# Minibinder design against a KTSC domain-containing protein

The target is a KTSC domain-containing protein from Rhodospirillales.

Target sequence: MSHANTAYAIEVQGRSAGIVVAERGGFTFFVSDWAFRDLDRRTFRNVGQAQRAAHQHYSRLPDTRRR

Starting binder: QNNEKNLVPVQLSDEMLRKLRKNHKIFYKFMESMSEEEVEEFLEEEEEEEEGERRFGKGFKEAIRIYKEYQELVQMIIEQQRRLREELEEEEEQ

The predicted pose of the binder on its target:
Amino acid sequence: MSHANTAYAIEVQGRSAGIVVAERGGFTFFVSDWAFRDLDRRTFRNVGQAQRAAHQHYSRLPDTRRR
Amino acid sequence: QNNEKNLVPVQLSDEMLRKLRKNHKIFYKFMESMSEEEVEEFLEEEEEEEEGERRFGKGFKEAIRIYKEYQELVQMIIEQQRRLREELEEEEEQ
Repeated sequence: MSHANTAYAIEVQGRSAGIVVAERGGFTFFVSDWAFRDLDRRTFRNVGQAQRAAHQHYSRLPDTRRR
Repeated sequence: QNNEKNLVPVQLSDEMLRKLRKNHKIFYKFMESMSEEEVEEFLEEEEEEEEGERRFGKGFKEAIRIYKEYQELVQMIIEQQRRLREELEEEEEQ
């Protein structure tokens, strides 16, 4: 059976935090915007968990409105 | 925060995933200890090879190239998700 790899882009407030890719142990985060590097290589149970973690991380940035 | 609008799956080939992982591993190893400000400066030093290597170490230019390739792969995935989302929205208009 060929291995199909499902990915989802994770966006917060118009910023692309990164993507998550479905693997054996869950969804692994691959960072894009370096502000979200703390999430990189983490594994989430599902995509919603990753999205919420990215949103929560964004809200904790000291100057989340620098943009 | 419109999680439902952004959660349309994109299928990656094994080859695309392999490239994503390879490039990610290389640039991350180079950048993992850098602050956000240092990464911004790192990316701005594209033309000044001598200065970039002095500030960020040997392999600076290659690491930037690999990071840009990684970003292109991620942007392709983001764009594909956007296209799929638009297709679903068109169906809902019927």

Every structure and binding outcome here is computed from a model of the interface, not measured.

## Design 1

Loop asparagine 6 goes to phenylalanine and helix 4 tyrosine 67 to asparagine. The originals graze target Ala9 and Ser32, respectively. Keep, cut, or indifferent?

Prediction: Indifferent; modeled binding is flat, so the parent stays. Neither new side chain settles against the target.

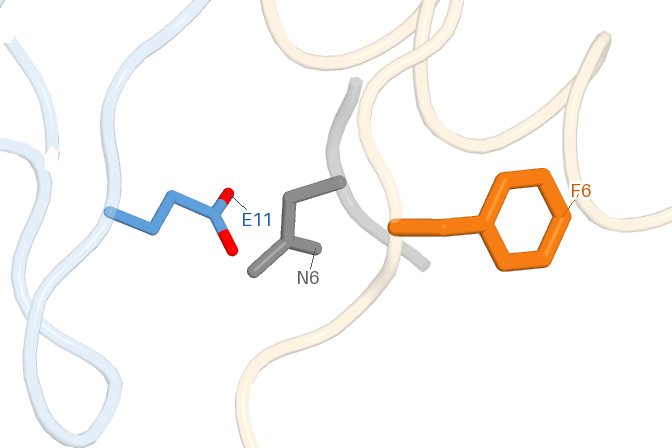
Asparagine 6 to phenylalanine near target Glu11, with the old side chain gray, the new one orange and target residues blue. Throughout, dashed lines are the polar contacts of just the one model drawn; the text counts only contacts that most of the models share.

## Design 2

Helix 1 Leu17 rests on target Asn5 and Val21, while helix 4 Gln75 brushes target Ser32. Do leucine 17 to histidine and glutamine 75 to lysine improve binding, or are they a liability?

Prediction: They are a predicted liability and are dropped. His17 hydrogen-bonds to target Asn5 and Glu23, but binder Leu20 leaves target Ile19, and Lys75 finds no partner. A polar ring may suit target Val21 less well than leucine does.

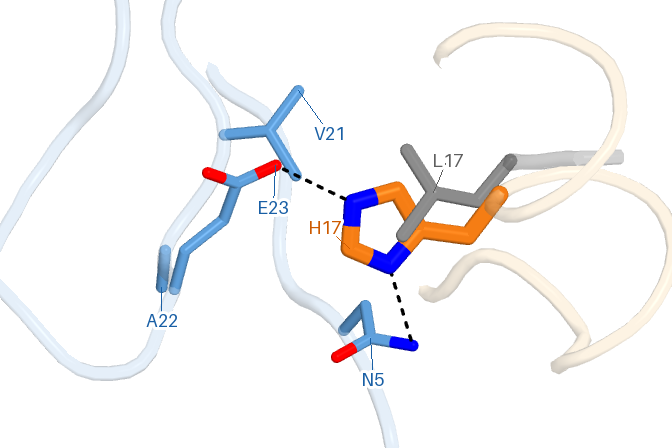
Leucine 17 to histidine, with target Asn5, Val21 and Glu23.

## Design 3

Loop Gln1 has no lasting contact, and helix 2 Glu36 skims target Trp34, Ala35 and Arg37. Any binding benefit from glutamine 1 to serine with glutamate 36 to tryptophan?

Prediction: No computed benefit, no harm; the parent stays. Trp36 meets target Trp34 as binder Val39 loses it, perhaps an even trade.

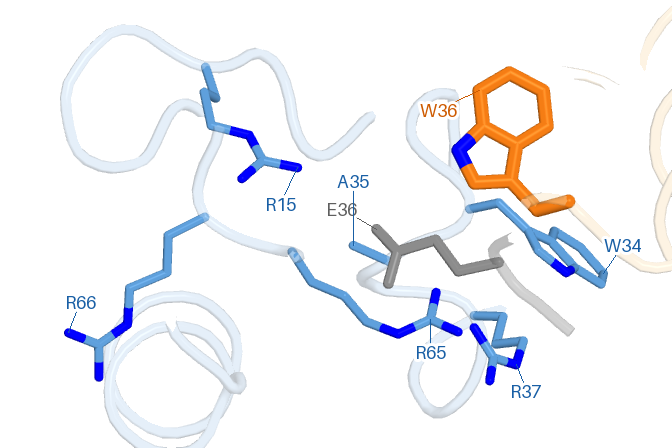
Glutamate 36 to tryptophan, with target Trp34, Ala35 and Arg37.

## Design 4

Helix 1 Asp14 touches target His3 and hydrogen-bonds to target Asn5; helix 4 Ile77 lies against target Ile19. Are aspartate 14 to tyrosine and isoleucine 77 to tyrosine tolerated without loss of affinity?

Prediction: No, predicted affinity falls sharply, and both are discarded. The tyrosines make only glancing contact, and binder Leu12 loses a hydrogen bond to target Asn5. One or both rings may be too bulky.

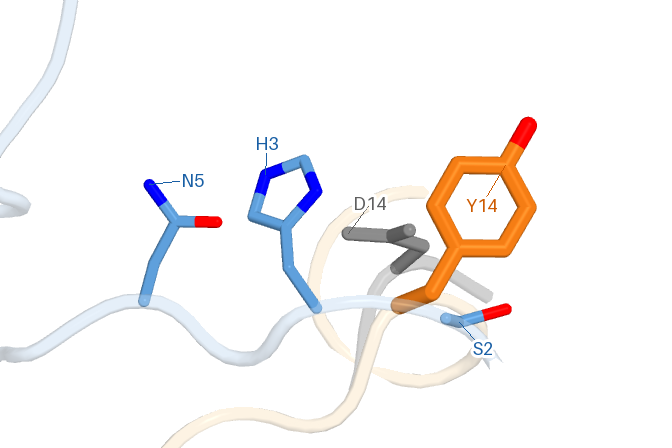
Aspartate 14 to tyrosine, with target Ser2, His3 and Asn5.

## Design 5

Binder Glu36 lightly touches target Trp34, Ala35 and Arg37, as binder Gln75 does target Ser32. Make a call on glutamate 36 to glycine with glutamine 75 to arginine: keep, cut, or indifferent?

Prediction: Cut; modeled binding worsens. Gly36 only grazes target Arg37, and Arg75 holds no contact. Glycine may loosen helix 2, though a positive charge at 75, shared with design 2, could also be responsible.

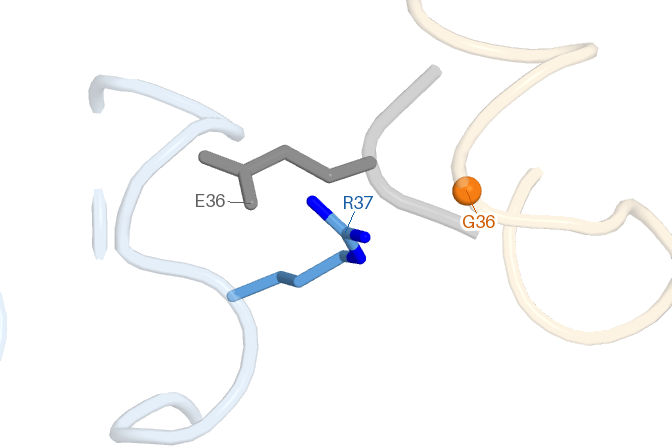
Glutamate 36 to glycine near target Arg37, with the parent overlaid on the new pose.

## Design 6

In helix 1, Leu20 contacts target Ile19 and Phe30, and Tyr28 contacts target Trp34, Asp40 and Arg41. Do leucine 20 to phenylalanine and tyrosine 28 to valine help or hurt?

Prediction: They improve computed binding, and this becomes the parent. Phe20 keeps leucine's partners, Val28 keeps only target Trp34, and binder Phe27 gains target Val31 and Ser32. The smaller valine may let the helix settle more snugly, although this pairing cannot separate the mutations.

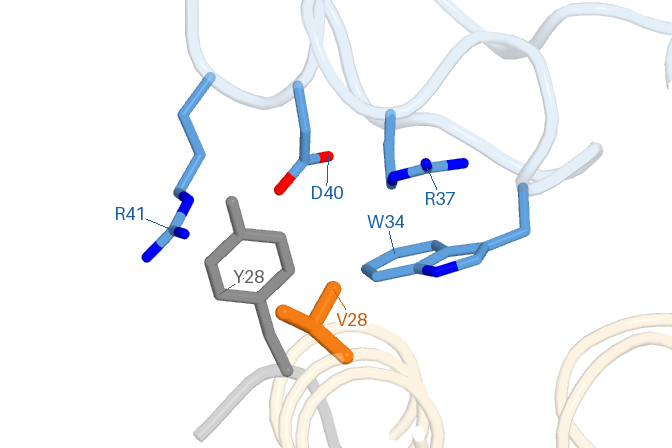
Tyrosine 28 to valine, with target Trp34, Asp40 and Arg41.

## Design 7

In helix 4, Tyr70 hydrogen-bonds to the target backbone at Val31, and Gln81 does so at Ala9. Any binding benefit from tyrosine 70 to phenylalanine with glutamine 81 to phenylalanine?

Prediction: None. The pair is a large predicted liability and is dropped. Phe70 still touches target Ser32 and Phe81 target Ala9, but neither side chain can supply those hydrogen bonds, the likely source of the loss.

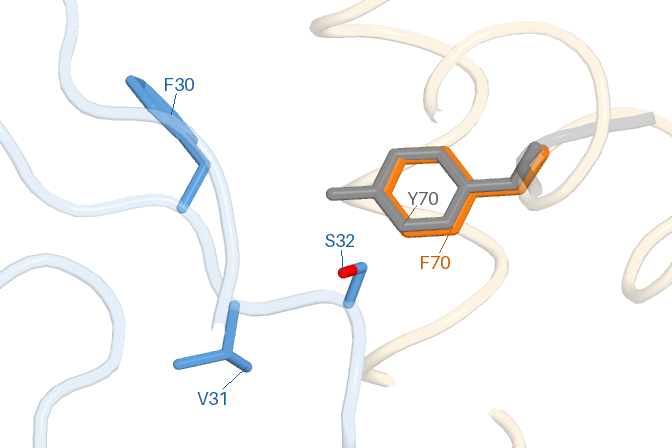
Tyrosine 70 to phenylalanine, with target Phe30, Val31 and Ser32.

## Design 8

Helix 1 Arg21 forms a salt bridge with target Glu23 and leans on target Phe30; helix 4 Ile78 scarcely reaches target Ala9, Glu11 and Ser16. Are arginine 21 to lysine and isoleucine 78 to arginine tolerated?

Prediction: Yes, and modeled affinity even improves, making this the parent. Lys21 preserves arginine's contacts. Arg78 firms up isoleucine's and adds a salt bridge to target Glu11, a plausible but unisolated cause of the gain.

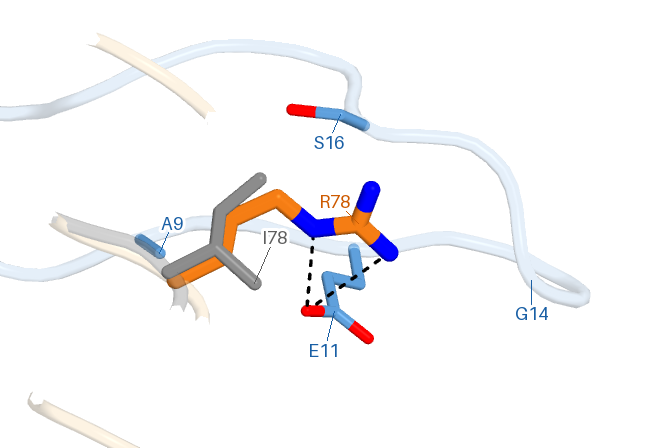
Isoleucine 78 to arginine, with target Ala9, Glu11 and Ser16.

## Design 9

Neither loop Glu4 nor helix 4 Ile66 reliably touches the target. What is your call on glutamate 4 to leucine with isoleucine 66 to valine: keep, cut, or indifferent?

Prediction: Indifferent; expected binding is flat, and the parent stays. Leu4 reaches target Gly48 and Gln51, but this contact near the chain's end seems to add little.

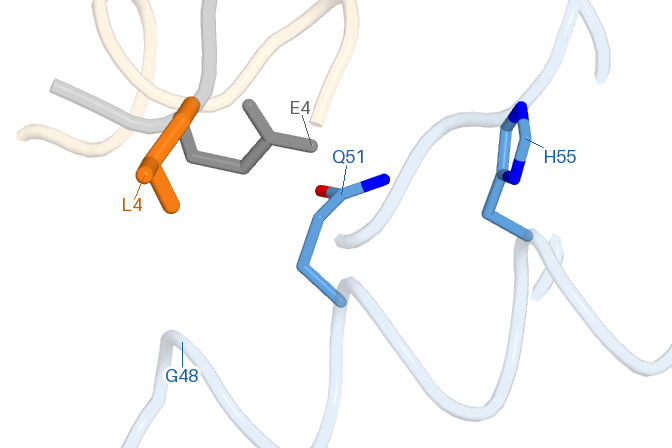
Glutamate 4 to leucine, with target Gly48, Gln51 and His55.

## Design 10

Helix 2 Glu44 and helix 4 Phe60 have no regular target partners. Do glutamate 44 to aspartate and phenylalanine 60 to methionine improve binding, or are they a liability?

Prediction: Neither; they are modeled as neutral and are not adopted. Both replacements also stay off the interface, which probably explains it.

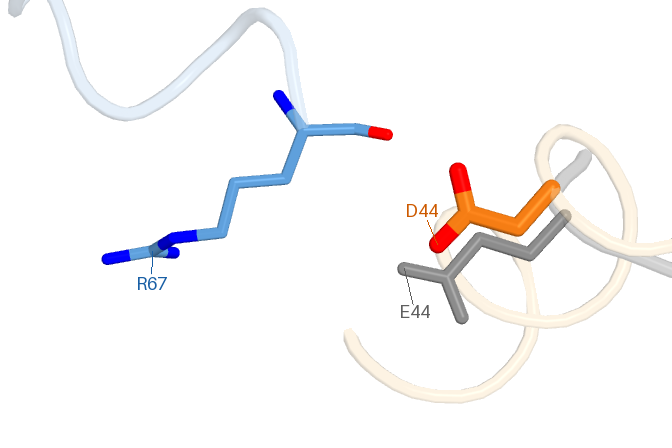
Glutamate 44 to aspartate, with target Arg67.

## Design 11

The parent's Glu4 and Glu44 still lack lasting contacts. Any binding benefit from combining glutamate 4 to leucine with glutamate 44 to aspartate?

Prediction: No predicted benefit, no harm, so the parent stands. Leu4 touches target Gly48 while binder Asp14 slips off target His3, both apparently minor changes.

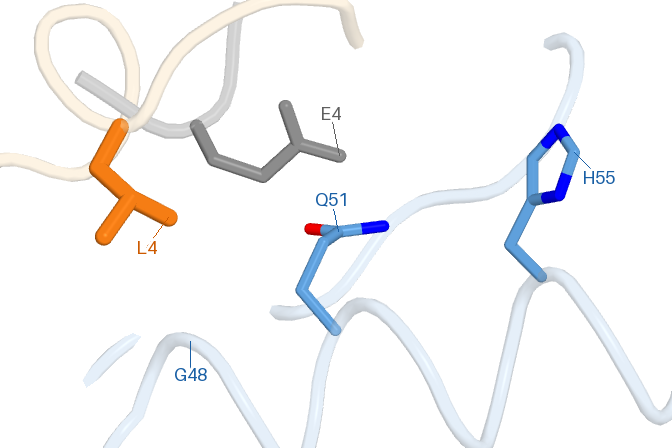
Glutamate 4 to leucine beside target Gly48, Gln51 and His55.

## Design 12

Binder Phe20 sits on target Ile19 and Phe30, and binder Glu4 is unengaged. Are phenylalanine 20 to leucine and glutamate 4 to leucine tolerated without loss of affinity?

Prediction: Yes, with computed affinity about unchanged; the parent is retained. Leu20 keeps target Ile19, and Leu4 finds no firm contact. Since restoring leucine costs little, Val28 probably accounts for more of the gain in design 6.

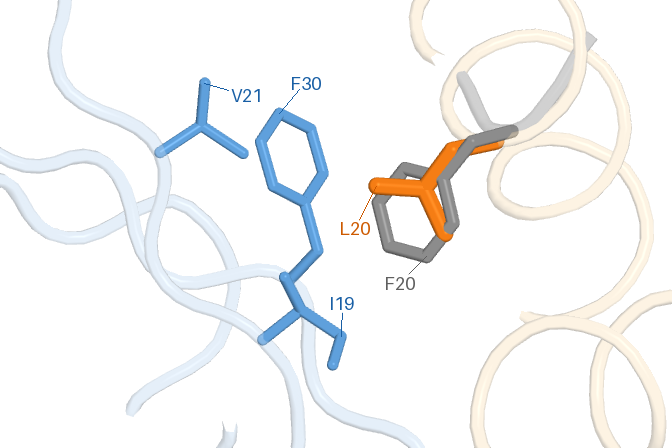
Phenylalanine 20 to leucine, with target Ile19, Val21 and Phe30.

## Design 13

Loop Asn6 and helix 4 Glu93 make no persistent target contact. Asparagine 6 to methionine with glutamate 93 to asparagine: keep, cut, or indifferent?

Prediction: Indifferent; modeled binding is flat, presumably because neither replacement engages the target. The parent stays.

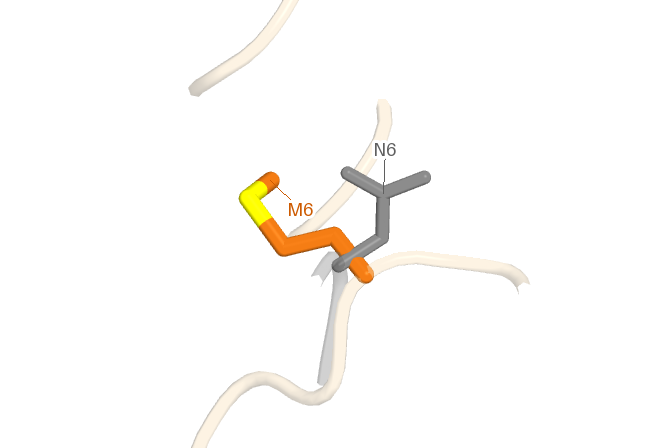
Asparagine 6 to methionine, with no target residue near enough to draw.

## Design 14

In helix 1, His24 touches target Phe30 and Arg41 and hydrogen-bonds to target Asp40; Phe27 covers target Val31, Ser32 and Trp34. Are histidine 24 to tryptophan and phenylalanine 27 to valine an improvement or a liability?

Prediction: They are a predicted liability and are discarded. Trp24 keeps histidine's partners, whereas Val27 loses its hold on the target. The missing ring at 27 is the likelier cause.

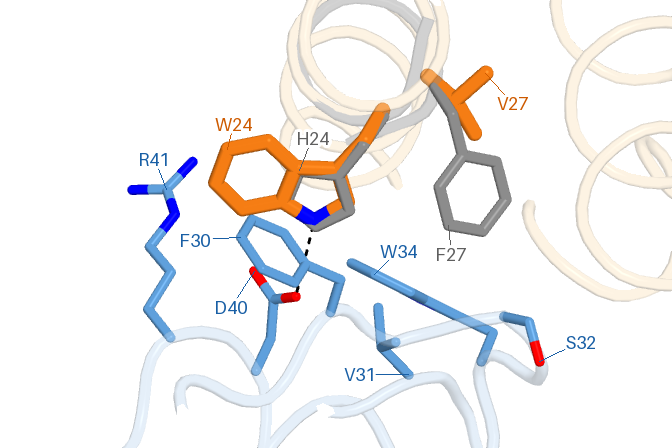
Histidine 24 to tryptophan and phenylalanine 27 to valine, with target Phe30, Val31, Ser32, Trp34, Asp40 and Arg41.

## Design 15

Binder Tyr70 bonds to the backbone of target Val31 and rests on target Ser32; binder Glu4 has no partner. Any binding benefit from glutamate 4 to threonine with tyrosine 70 to glutamine?

Prediction: None; computed binding worsens, and the parent stays. Neither new residue holds the target. Position 4 tolerates change elsewhere, so this result and design 7 suggest that position 70 needs both tyrosine's reach and its hydroxyl.

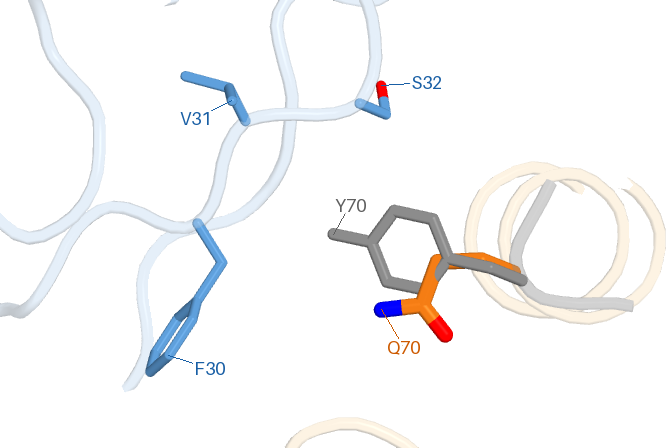
Tyrosine 70 to glutamine, with target Phe30, Val31 and Ser32.

## Design 16

Loop Pro9 lies on target Tyr8, and binder His24 meets target Phe30, Asp40 and Arg41. Are proline 9 to methionine and histidine 24 to glutamate tolerated?

Prediction: Yes, with expected affinity about unchanged; neither is adopted. Met9 adds target Thr6 and Val47. Glu24 forms a salt bridge with target Arg41 but sits near negative target Asp40, so attraction and repulsion may cancel.

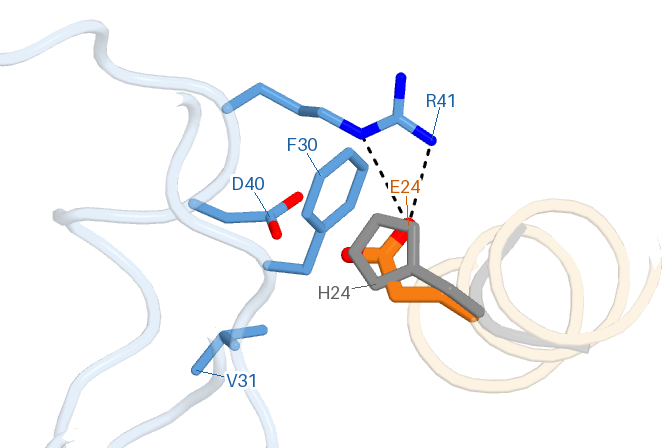
Histidine 24 to glutamate, with target Phe30, Asp40 and Arg41.

## What the predictions favor

Design 8 is the best overall and is predicted to bind better than the start. It carries leucine 20 to phenylalanine, arginine 21 to lysine, tyrosine 28 to valine and isoleucine 78 to arginine.

Final binder: QNNEKNLVPVQLSDEMLRKFKKNHKIFVKFMESMSEEEVEEFLEEEEEEEEGERRFGKGFKEAIRIYKEYQELVQMIREQQRRLREELEEEEEQ

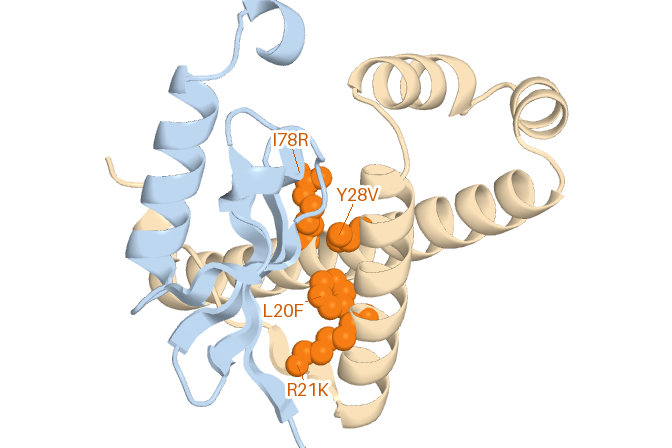
The final complex, with the target pale blue, the binder pale orange and mutated side chains as orange spheres.

The predictions favor a binder whose Val10 and Leu12 pair backbone to backbone with target Ala7 and Asn5. Helix 1 supplies nonpolar packing: leucine at 17 against target Val21, leucine or phenylalanine at 20 against target Ile19, and an aromatic ring at 27 with a compact valine at 28 against target Trp34.

They also favor well-placed polar groups: Asp14 bonding to target Asn5, Tyr70 and Gln81 bonding to the target backbone, and positive side chains at 21 and 78 facing target Glu23 and Glu11. Binder positions 4, 6 and 44 appear to offer little.

Judging from paired mutations, the changes to avoid are tyrosines at 14 and 77, histidine at 17, a small residue at 27, glycine at 36, positive charge at 75, and loss of the hydrogen bonds from 70 and 81.